# Designing a minibinder for a leucine-rich repeat surface

A broad protein surface that mixes aromatic rings with acidic and basic side chains poses a chemical problem: a binder must cover the rings without burying charges that lack a partner. Here that surface belonged to a leucine-rich repeat domain-containing protein from Bacteroidota, and the binder was a helical miniprotein of 66 residues. Every structure and binding outcome was computed, and none was measured.

Target sequence: MKTILFFFILINISAFGQEFNSIEQAEKNPNKVKILDLSNQNLKTLPTQISKYRNLKEIDLGQNPNLNLEQSFNILKNNIKLKTIYLQENNLENLPLNISEIKNLKELWLDENNFFEIPKGILKLEKLEYLRLFSNNISKISFTENDLPKLNSIDLCYNNFSDFPVELSKLKNLKYIIMWRSKVENITNEIGNLNKIKVLNLEGNSISQLPTEFSKLKQLEKLSLGNNSLETENLKPVWQLTNLKELEIDKNKISELPTGVSNLKKLKKLSIGINPLETIPKSISELTNLEQIGFVSLKNFNWTESFEIISKIKSLKRIGFPSCGLSKMPIGFEKLTQVKTFWLNGNSFDKSEQERLKKILPNAELKFN

Starting binder: MSDFTKKVSDDILEASKGNPENELFGYNVGKFIDYVKNYVPSEKKKELDLKELKEFVEEQEKKQKK

The predicted pose of the binder on its target:
Amino acid sequence: MKTILFFFILINISAFGQEFNSIEQAEKNPNKVKILDLSNQNLKTLPTQISKYRNLKEIDLGQNPNLNLEQSFNILKNNIKLKTIYLQENNLENLPLNISEIKNLKELWLDENNFFEIPKGILKLEKLEYLRLFSNNISKISFTENDLPKLNSIDLCYNNFSDFPVELSKLKNLKYIIMWRSKVENITNEIGNLNKIKVLNLEGNSISQLPTEFSKLKQLEKLSLGNNSLETENLKPVWQLTNLKELEIDKNKISELPTGVSNLKKLKKLSIGINPLETIPKSISELTNLEQIGFVSLKNFNWTESFEIISKIKSLKRIGFPSCGLSKMPIGFEKLTQVKTFWLNGNSFDKSEQERLKKILPNAELKFN
Amino acid sequence: MSDFTKKVSDDILEASKGNPENELFGYNVGKFIDYVKNYVPSEKKKELDLKELKEFVEEQEKKQKK
């Protein structure tokens, strides 16, 4: 894991922003108000002064469960530069229909509410590009082909889907589907109709099968299937997704990677840890664009053989094998002269072994912690 | 801690059985960092989420050393 080194950025947020967290301060400089944070202020109505903030781009109304949203949207429709509204944690089950009058809205955050379905009022937001419904109670969705014509990304993480919502294929510009930990069990062949998506994240679901038509997702560049119940044979459609740049299949029941892995010629990042995997195929060396491999917590893995195979991948820059139960580095590590960074945390290398490894690959960054 | 960060932190603890030395603790922390970096478009929200996650990790590691 790369440590988050840039917490200095947090110190400088207010130095760049025209951000205000009270109407009193905003009224001192109304034309400078670009970001207004009124979250968690026990609001019942939106102050009418806001309609005059001609440069307002973002407003946070989260944690105001008693806020009159119909009145609020009647004010905000006058803020013609408004592109982002945050409504997280407002105990919402619905939205008033007049949200559709905020015509330039590009981003809507509805996290941590009580929605059981997509609110009807948002379906006609013709410029909406990002919809976040993180942690709601949604189990089904329904769209027409004219709904959300510009929507590029939808976040449905932490919802209650038993079946993957194949109706998402009606959203003509959809490219990013993020459905982390949404209880998905079943994916039907209609998922193949999502043949324009670039990113599909199904991390932490209950998926044990992929339908044959999954192979029609030819435009996928990133696929995340980590933390599911997939076995080796269940990944057969994945090896046909030749535009993949990133594949995450960590924490499944995968016992081998078939030679078909070499079909993924554009692959830059591969994560295969926390699986009953003992080897990798020699054909993986044909992945000449591969920059990063993750081998988290692989038990009984043939490291020496694998080091020989991946030493042939000259593009490889970063390797992680944290938590692999290692106290001494296996033979063949010295062959990885092309690799610039190793994540080795969660192993048992003592100080003497760490110093030995630094001498073996003196130009590499070795991260033991 | 926001309800968002609390929910992801609770999942990290559940998966790791409350043990930050468990391999699933670090694995899930990494997945949430990647999620925030790649799928949260607001730089302000991104920075807040990462700050709160860092504080969570530090608190759990402090409990471990006790």
């Amino acid at each position: 894991m790369k440590t988050i080194l840039f917490f200095f950025i947090l110190i400088n947020i207010s130095a760049f922003g025209q951000e205000f967290n009270s109407i009193e301060q905003a009224e001192k400089n109304p034309n400078k108000v670009k970001i207004l944070d009124l979250s968690n202020q026990n609001l019942k109505t939106l102050p009418t002064q806001i309609s005059k903030y001609r440069n307002l781009k973002e407003i946070d109304l989260g944690q105001n469960p008693n806020l009159n949203l119909e009145q609020s949207f009647n004010i905000l429709k006058n803020n013609i530069k408004l592109k982002t509204i945050y409504l997280q944690e407002n105990n919402l089950e619905n939205l008033p229909l007049n949200i559709s009058e905020i015509k330039n809205l590009k981003e809507l955050w509805l996290d941590e509410n009580n929605f059981f379905e997509i609110p009807k009022g948002i379906l006609k937001l013709e410029k909406l590009e990002y919809l976040r419904l993180f942690s709601n109670n949604i189990s089904k969705i329904s769209f027409t082909e004219n709904d959300l014509p510009k929507l590029n990304s939808i976040d449905l993480c932490y919802n209650n889907f038993s079946d993957f919502p194949v109706e998402l294929s009606k959203l003509k510009n959809l490219k990013y589907i993020i459905m982390w930990r949404s209880k998905v069990e079943n994916i039907t062949n209609e998922i193949g109709n999502l043949n324009k998506i670039k990113v599909l994240n199904l991390e932490g679901n209950s998926i044990s099968q992929l339908p044959t038509e999954f192979s029609k997702l030819k435009q996928l560049e990133k696929l995340s299937l980590g933390n599911n119940s997939l076995e080796t044979e269940n990944l057969k459609p994945v090896w046909q997704l030749t535009n993949l740049k990133e594949l995450e299949i960590d924490k499944n029941k995968i016992s081998e990677l078939p030679t078909g892995v070499s079909n993924l010629k554009k692959l830059k990042k591969l994560s295969i840890g926390i699986n009953p995997l003992e080897t990798i195929p020699k054909s993986i060396s044909e992945l000449t664009n591969l920059e990063q491999i993750g081998f988290v917590s692989l038990k009984n893995f043939n490291w020496t053989e694998s080091f020989e195979i991946i030493s042939k991948i000259k593009s490889l820059k970063r390797i992680g094998f944290p938590s692999c139960g290692l106290s001494k580095m296996p033979i063949g590590f010295e062959k990885l002269t092309q690799v610039k960074t190793f994540w080795l945390n969660g192993n048992s290398f003592d100080k003497s072994e760490q110093e030995r490894l630094k001498k073996i690959l003196p130009n590499a960054e070795l991260k033991f912690n | 801690m926001s309800d968002f960060t609390k929910k992801v932190s609770d999942d990290i603890l559940e998966a790791s059985k409350g043990n930050p030395e468990n391999e699933l603790f670090g694995y899930n922390v990494g997945k949430f960092i990647d999620y925030v970096k790649n799928y949260v478009p607001s730089e302000k929200k991104k920075e807040l989420d990462l700050k709160e996650l860092k504080e969570f990790v530090e608190e759990q590691e402090k409990k471990q050393k006790k």

In each round, a script edited the parent sequence, meaning the best binder so far.

## Round 1. Positions 11 and 58

There was reason to expect much weaker binding with glutamate in place of Asp11 and lysine in place of Glu58. In helix 1, Asp11 had hydrogen-bonded to target Tyr158 and formed a salt bridge with target Arg181, while binder Glu58 had no steady partner. The variant could not be placed reliably on the target, leaving the cause unclear.

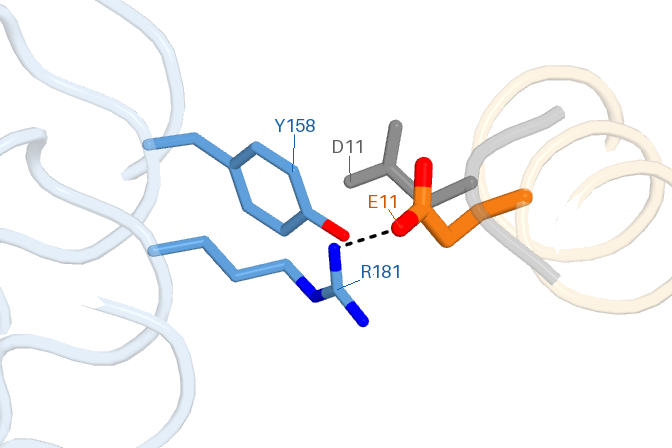
Glutamate in place of Asp11, with the old side chain gray, the new one orange, and target Tyr158 and Arg181 blue. Dashes in these pictures mark polar contacts in a single prediction; a bond that most other predictions lack is treated as absent in the text.

## Round 2. Positions 21 and 44

Serine in place of Glu21 and arginine in place of Lys44 left predicted binding on par with the parent sequence, which was retained. Loop position 21 made no lasting contact either way. In helix 3, Lys44 had paired with target Glu19 and Asp37. Arginine also reached target Glu58 and Asp60, but the extra salt bridges brought no evident gain.

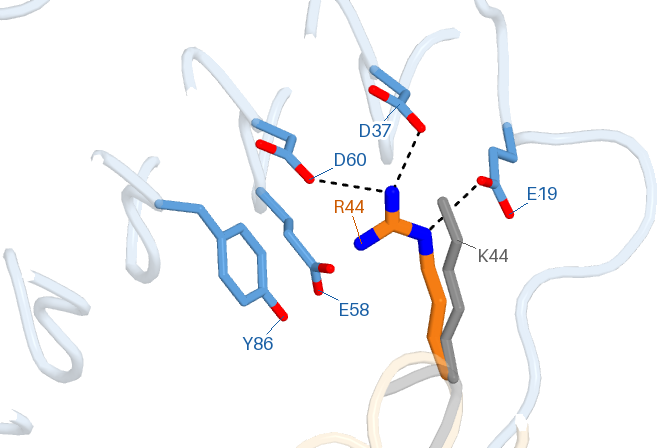
Arginine in place of Lys44, near target Glu19, Asp37, Glu58 and Asp60.

## Round 3. Positions 44 and 48

The variant with threonine in place of Lys44 and valine in place of Leu48 was predicted to bind far more weakly than the parent sequence. No convincing complex emerged. Leu48 had no steady target contact, so the likelier cause was that short, neutral threonine could not replace lysine's salt bridges.

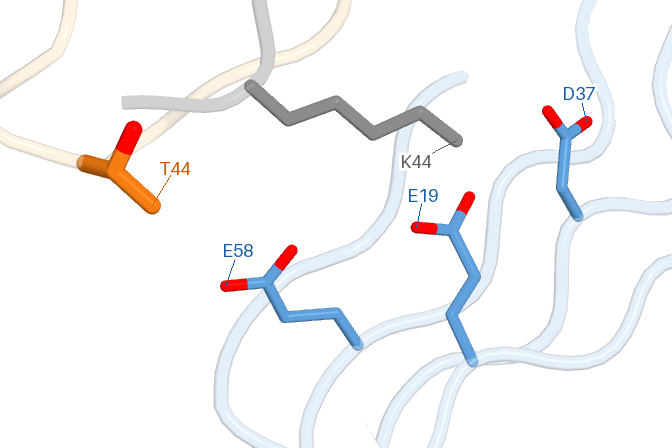
Threonine in place of Lys44, overlaid on the parent's pose near target Glu19, Asp37 and Glu58.

## Round 4. Positions 11 and 49

Glutamate in place of Asp11, with phenylalanine in place of Asp49, merited a look because the pair improved predicted binding. Glu11 kept aspartate's contacts, and Phe49 in helix 3 found no steady partner. Elsewhere, binder Glu23 gained a salt bridge to target Lys299 and lost its packing against target Ser297.

These contacts did not reveal which edit helped, although the tolerance of Glu11 cast suspicion on Lys58 in round 1. Glu11 and Phe49 were carried forward.

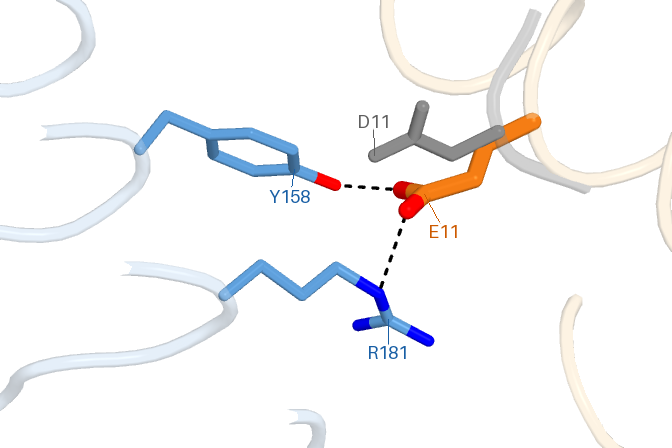
Glutamate in place of Asp11, beside target Tyr158 and Arg181.

## Round 5. Positions 43 and 44

Arginine in place of both Glu43 and Lys44 was expected to weaken binding greatly. The variant had no dependable docking position, although Glu43 had made no steady target contact. Since Arg44 was tolerated in round 2, the charge reversal at position 43, early in helix 3, was the more plausible cause.

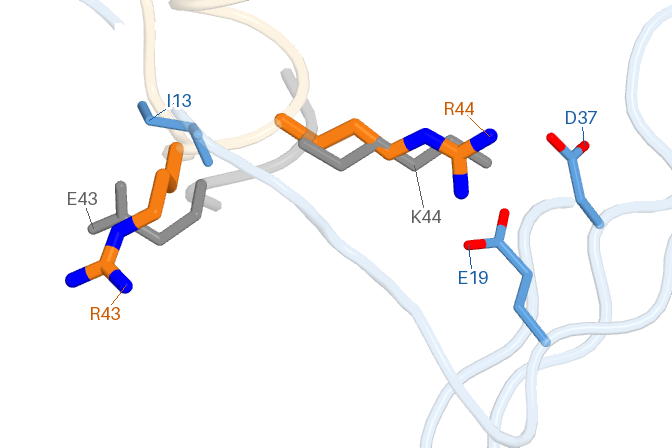
Arginine in place of Glu43 and Lys44, overlaid on the parent's pose near target Ile13, Glu19 and Asp37.

## Round 6. Position 37

With arginine in place of Lys37, computed binding stayed level, and the edit was not kept. This helix 2 lysine had only grazed target Phe7, and arginine held no contact, consistent with a peripheral position.

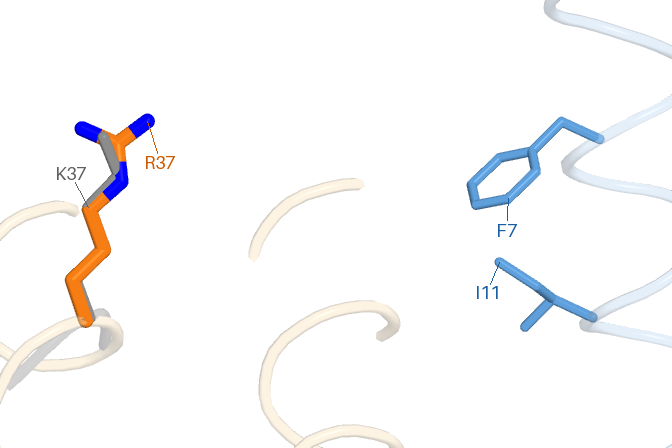
Arginine in place of Lys37, with target Phe7 and Ile11.

## Round 7. Positions 35 and 58

Set against the parent sequence, the variant with glutamine in place of Tyr35 and tryptophan in place of Glu58 was a far weaker predicted binder. In helix 2, Tyr35 had hydrogen-bonded to target Arg132 and Asp155 while lying against target Phe134, Ile178 and Trp180. Binder Glu58 had rested on target Leu5. The variant gave no trustworthy complex, plausibly because glutamine lacked the ring and reach of tyrosine, though Trp58 may have contributed.

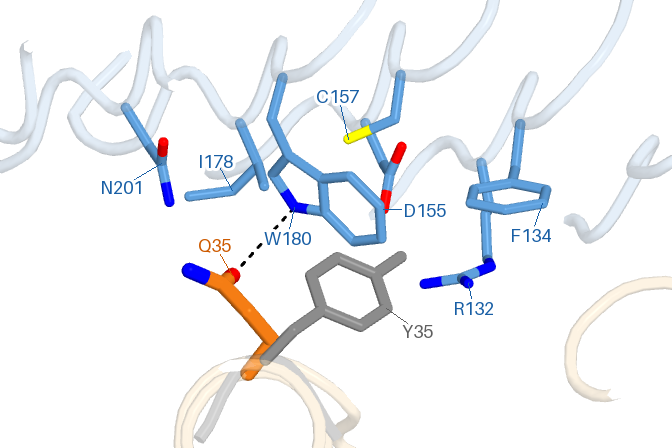
Glutamine in place of Tyr35, among target Arg132, Phe134, Asp155, Ile178 and Trp180.

## Round 8. Position 24

Glutamine in place of Leu24 deserved attention because it impaired modelled binding. Leucine in helix 2 had packed against target Lys251, whereas glutamine hydrogen-bonded to it. Lysine has a long hydrocarbon stem, and covering it may have been worth more than a hydrogen bond that competed with water.

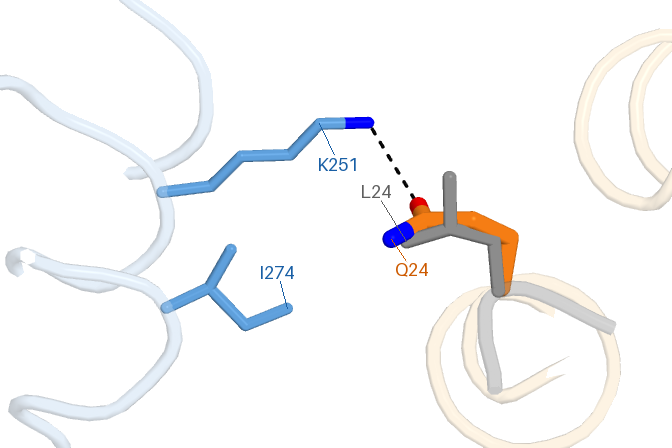
Glutamine in place of Leu24, near target Lys251 and Ile274.

## Round 9. Positions 40 and 61

Glutamate in place of Val40 and tyrosine in place of Glu61 gave reason to expect much weaker binding. Loop residue 40 still touched target Trp109 and gained a salt bridge to target Arg132. In helix 3, position 61 traded glancing contacts with target Lys2 and Leu5 for packing against target Ile4. Stripping water from a carboxylate beside tryptophan may have cost more than the bridge repaid, but neither edit was tested alone.

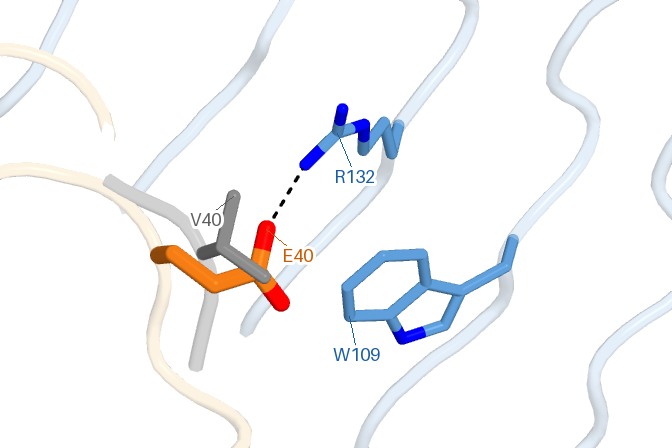
Glutamate in place of Val40, beside target Trp109 and Arg132.

## Round 10. Positions 3 and 23

With isoleucine in place of Asp3 and tryptophan in place of Glu23, predicted binding was looser than for the parent sequence. Ile3 removed a negative charge beside target Glu89 and Glu112. Trp23 packed around target Ile274 and Val296 but gave up the hydrogen bond to target Ser297 and the bridge to target Lys299. Binder Leu24, Tyr27 and Tyr35 also lost some packing. Together, these losses probably outweighed any relief of repulsion.

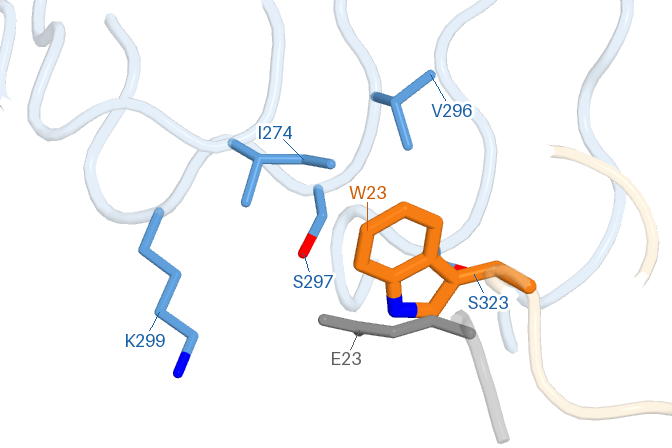
Tryptophan in place of Glu23, near target Ile274, Val296, Ser297, Lys299 and Ser323.

## Round 11. Positions 28 and 50

The variant with phenylalanine in place of Asn28 and tryptophan in place of Leu50 was modelled as equivalent to the parent sequence and was set aside. Position 28 in helix 2 exchanged a hydrogen bond to target Arg181 for packing against target Asn227 and Lys251, while position 50 lost contact with target Ile11. Gains and losses may have cancelled.

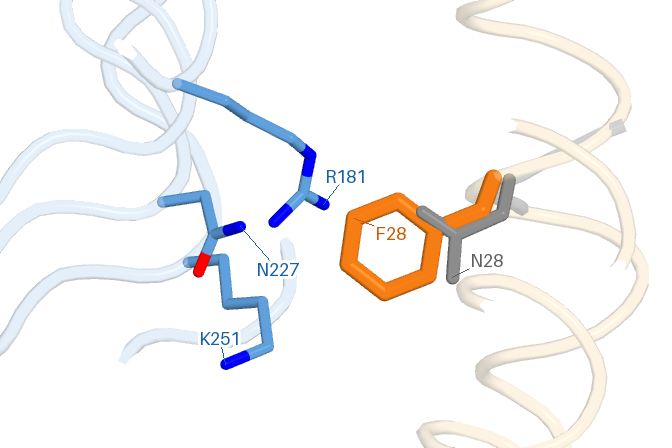
Phenylalanine in place of Asn28, with target Arg181, Asn227 and Lys251.

## Round 12. Positions 44 and 54

Arginine in place of Lys44, with glutamate in place of Lys54, was worth examining because the pair strengthened predicted binding. Arg44 kept the bridges to target Glu19 and Asp37 and added target Asp60. Position 54 in helix 3 left target Phe8 and only brushed target Leu5. Binder Pro41 gained contact with target Glu107, while binder Tyr39 lost a backbone hydrogen bond to target Tyr130.

Arginine's broad charged group suits clustered carboxylates, but it had brought no gain in round 2, so it could not take sole credit. Both edits were carried forward.

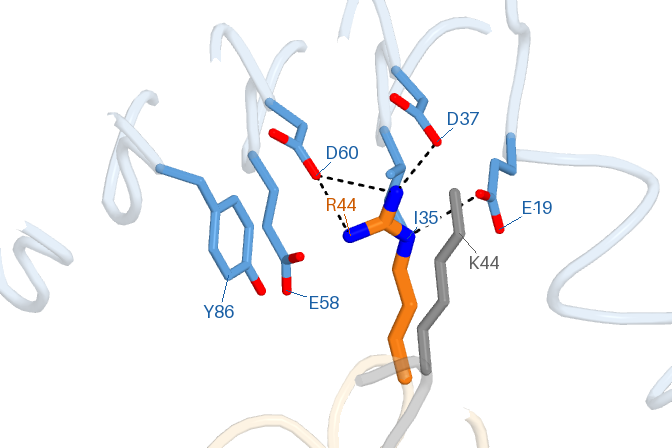
Arginine in place of Lys44, among target Glu19, Asp37, Glu58 and Asp60.

## Round 13. Positions 24 and 58

Tryptophan in place of Leu24 and valine in place of Glu58 were expected to weaken binding. Trp24 lay against target Ile274 instead of Lys251, and among other shifts, binder Glu23 lost its hydrogen bond to target Ser297. Position 58 had no steady contact either way, suggesting that the bulky ring unsettled this end of helix 2.

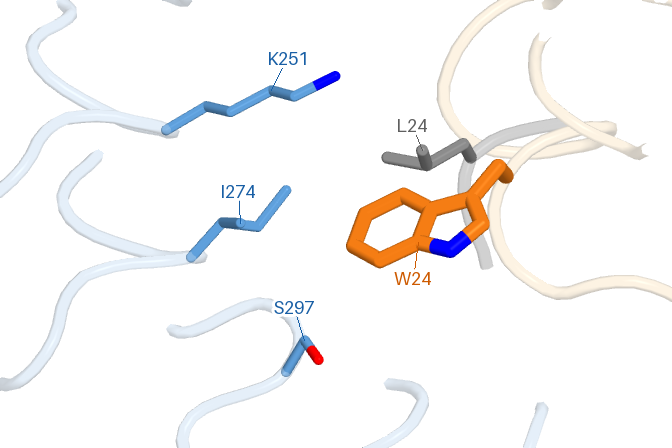
Tryptophan in place of Leu24, near target Lys251, Ile274 and Ser297.

## Round 14. Position 3

With tyrosine in place of Asp3, predicted binding was tighter than for the parent sequence. In helix 1, Asp3 had held its negative charge close to target Glu89 and Glu112. Tyrosine still packed against both, extended to target Gln88, Asp111 and Phe134, and hydrogen-bonded to that aspartate. This single edit probably both relieved repulsion and filled space, and it was carried forward.

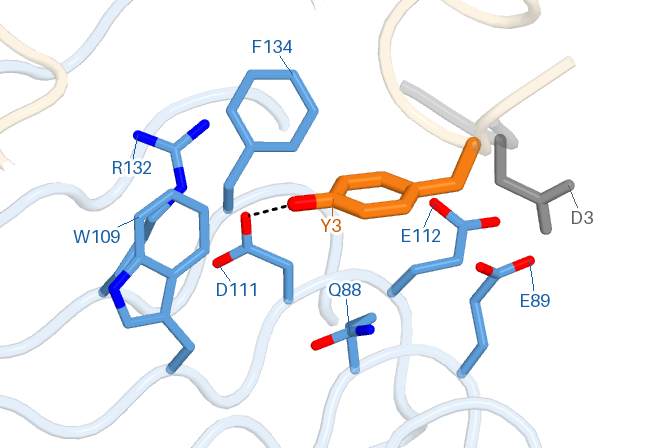
Tyrosine in place of Asp3, among target Gln88, Glu89, Asp111, Glu112 and Phe134.

## Round 15. Position 39

The variant with glutamate in place of Tyr39 matched the parent sequence in predicted binding and was not adopted. At the end of helix 2, glutamate kept contact with target Ile178 but lost packing against target Val199 and hydrogen bonds to target Tyr130 and Lys222. Those interactions apparently added little net strength.

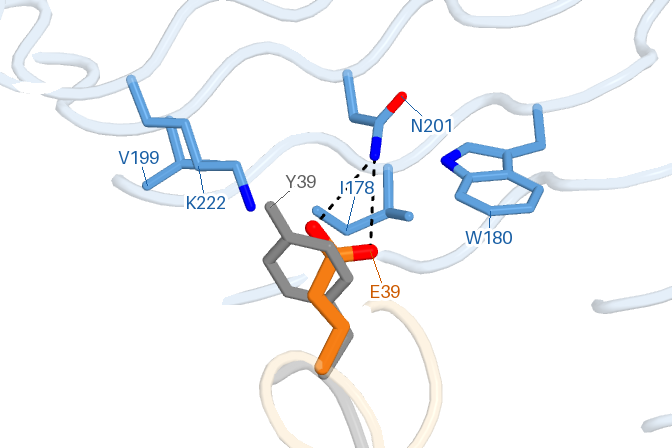
Glutamate in place of Tyr39, near target Ile178, Val199 and Lys222.

## Round 16. Positions 35 and 53

Tryptophan in place of Tyr35, with arginine in place of Leu53, merited a look because the pair severely impaired computed binding. Trp35 still lay against target Ile178 and Trp180 but lost target Phe134 and the hydrogen bonds to target Arg132 and Asp155. Binder Tyr3 also lost its hold on target Gln88 and Asp111.

Together with round 7, this suggested that the site needed both tyrosine's ring and its hydroxyl. Position 53 had no steady target contact, although arginine there could have disturbed the binder's fold.

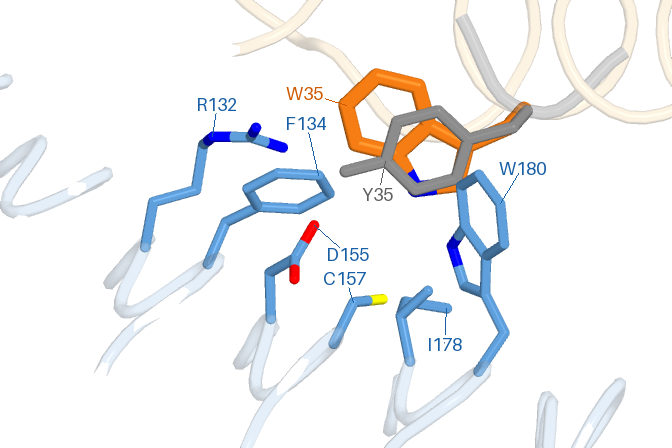
Tryptophan in place of Tyr35, among target Arg132, Phe134, Asp155, Ile178 and Trp180.

## Round 17. Positions 51 and 61

Valine in place of Lys51 and glutamine in place of Glu61 were expected to make binding neither stronger nor weaker. Neither helix 3 position engaged the target steadily before or after, and the parent sequence stood.

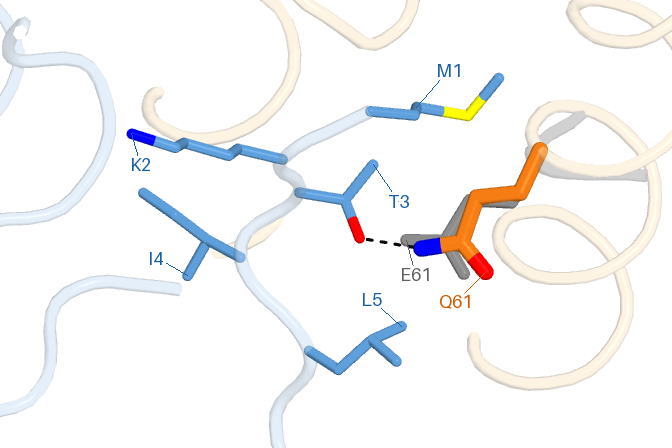
Glutamine in place of Glu61, with target residues Met1 through Leu5.

## What the target wanted

The best design was the one from round 14: MSYFTKKVSDEILEASKGNPENELFGYNVGKFIDYVKNYVPSERKKELFLKELEEFVEEQEKKQKK

It carried Tyr3, Glu11, Arg44, Phe49 and Glu54, and was predicted to bind far better than the starting design. In its confidently modelled interface, Phe49 rested against target Trp109.

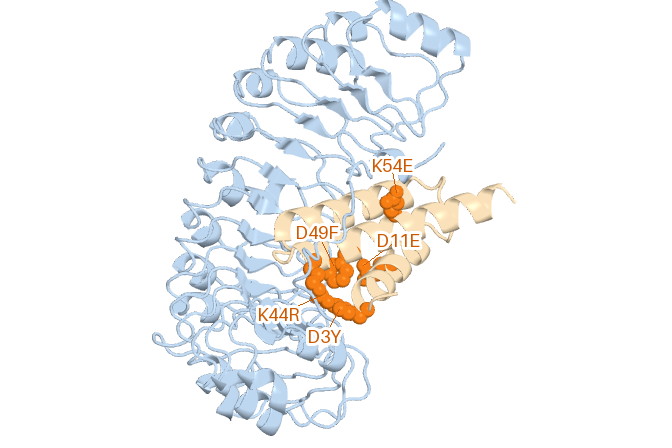
The final complex, with the target pale blue, the binder pale orange, and side chains that differ from the start as orange spheres.

In helix 1, the predictions favored tyrosine at position 3 against the target's acidic patch, and an acid at 11 facing target Arg181. In helix 2, they favored glutamate at 23, a medium-sized hydrophobic residue at 24, and tyrosine at 35. Further along, they favored nonpolar valine at 40 beside target Trp109 and a positive charge at 44. Binder Phe4, Tyr27 and Phe32 supplied packing, and binder Lys31 and Lys45 supplied salt bridges, though none of these was varied.

The predictions argued against an acid at 3 and glutamine at 24. On the less certain evidence of paired edits, they also argued against tryptophan at 23 or 24, replacing Tyr35, an acid at 40, losing the charge at 44, and a positive charge at 43 or 58.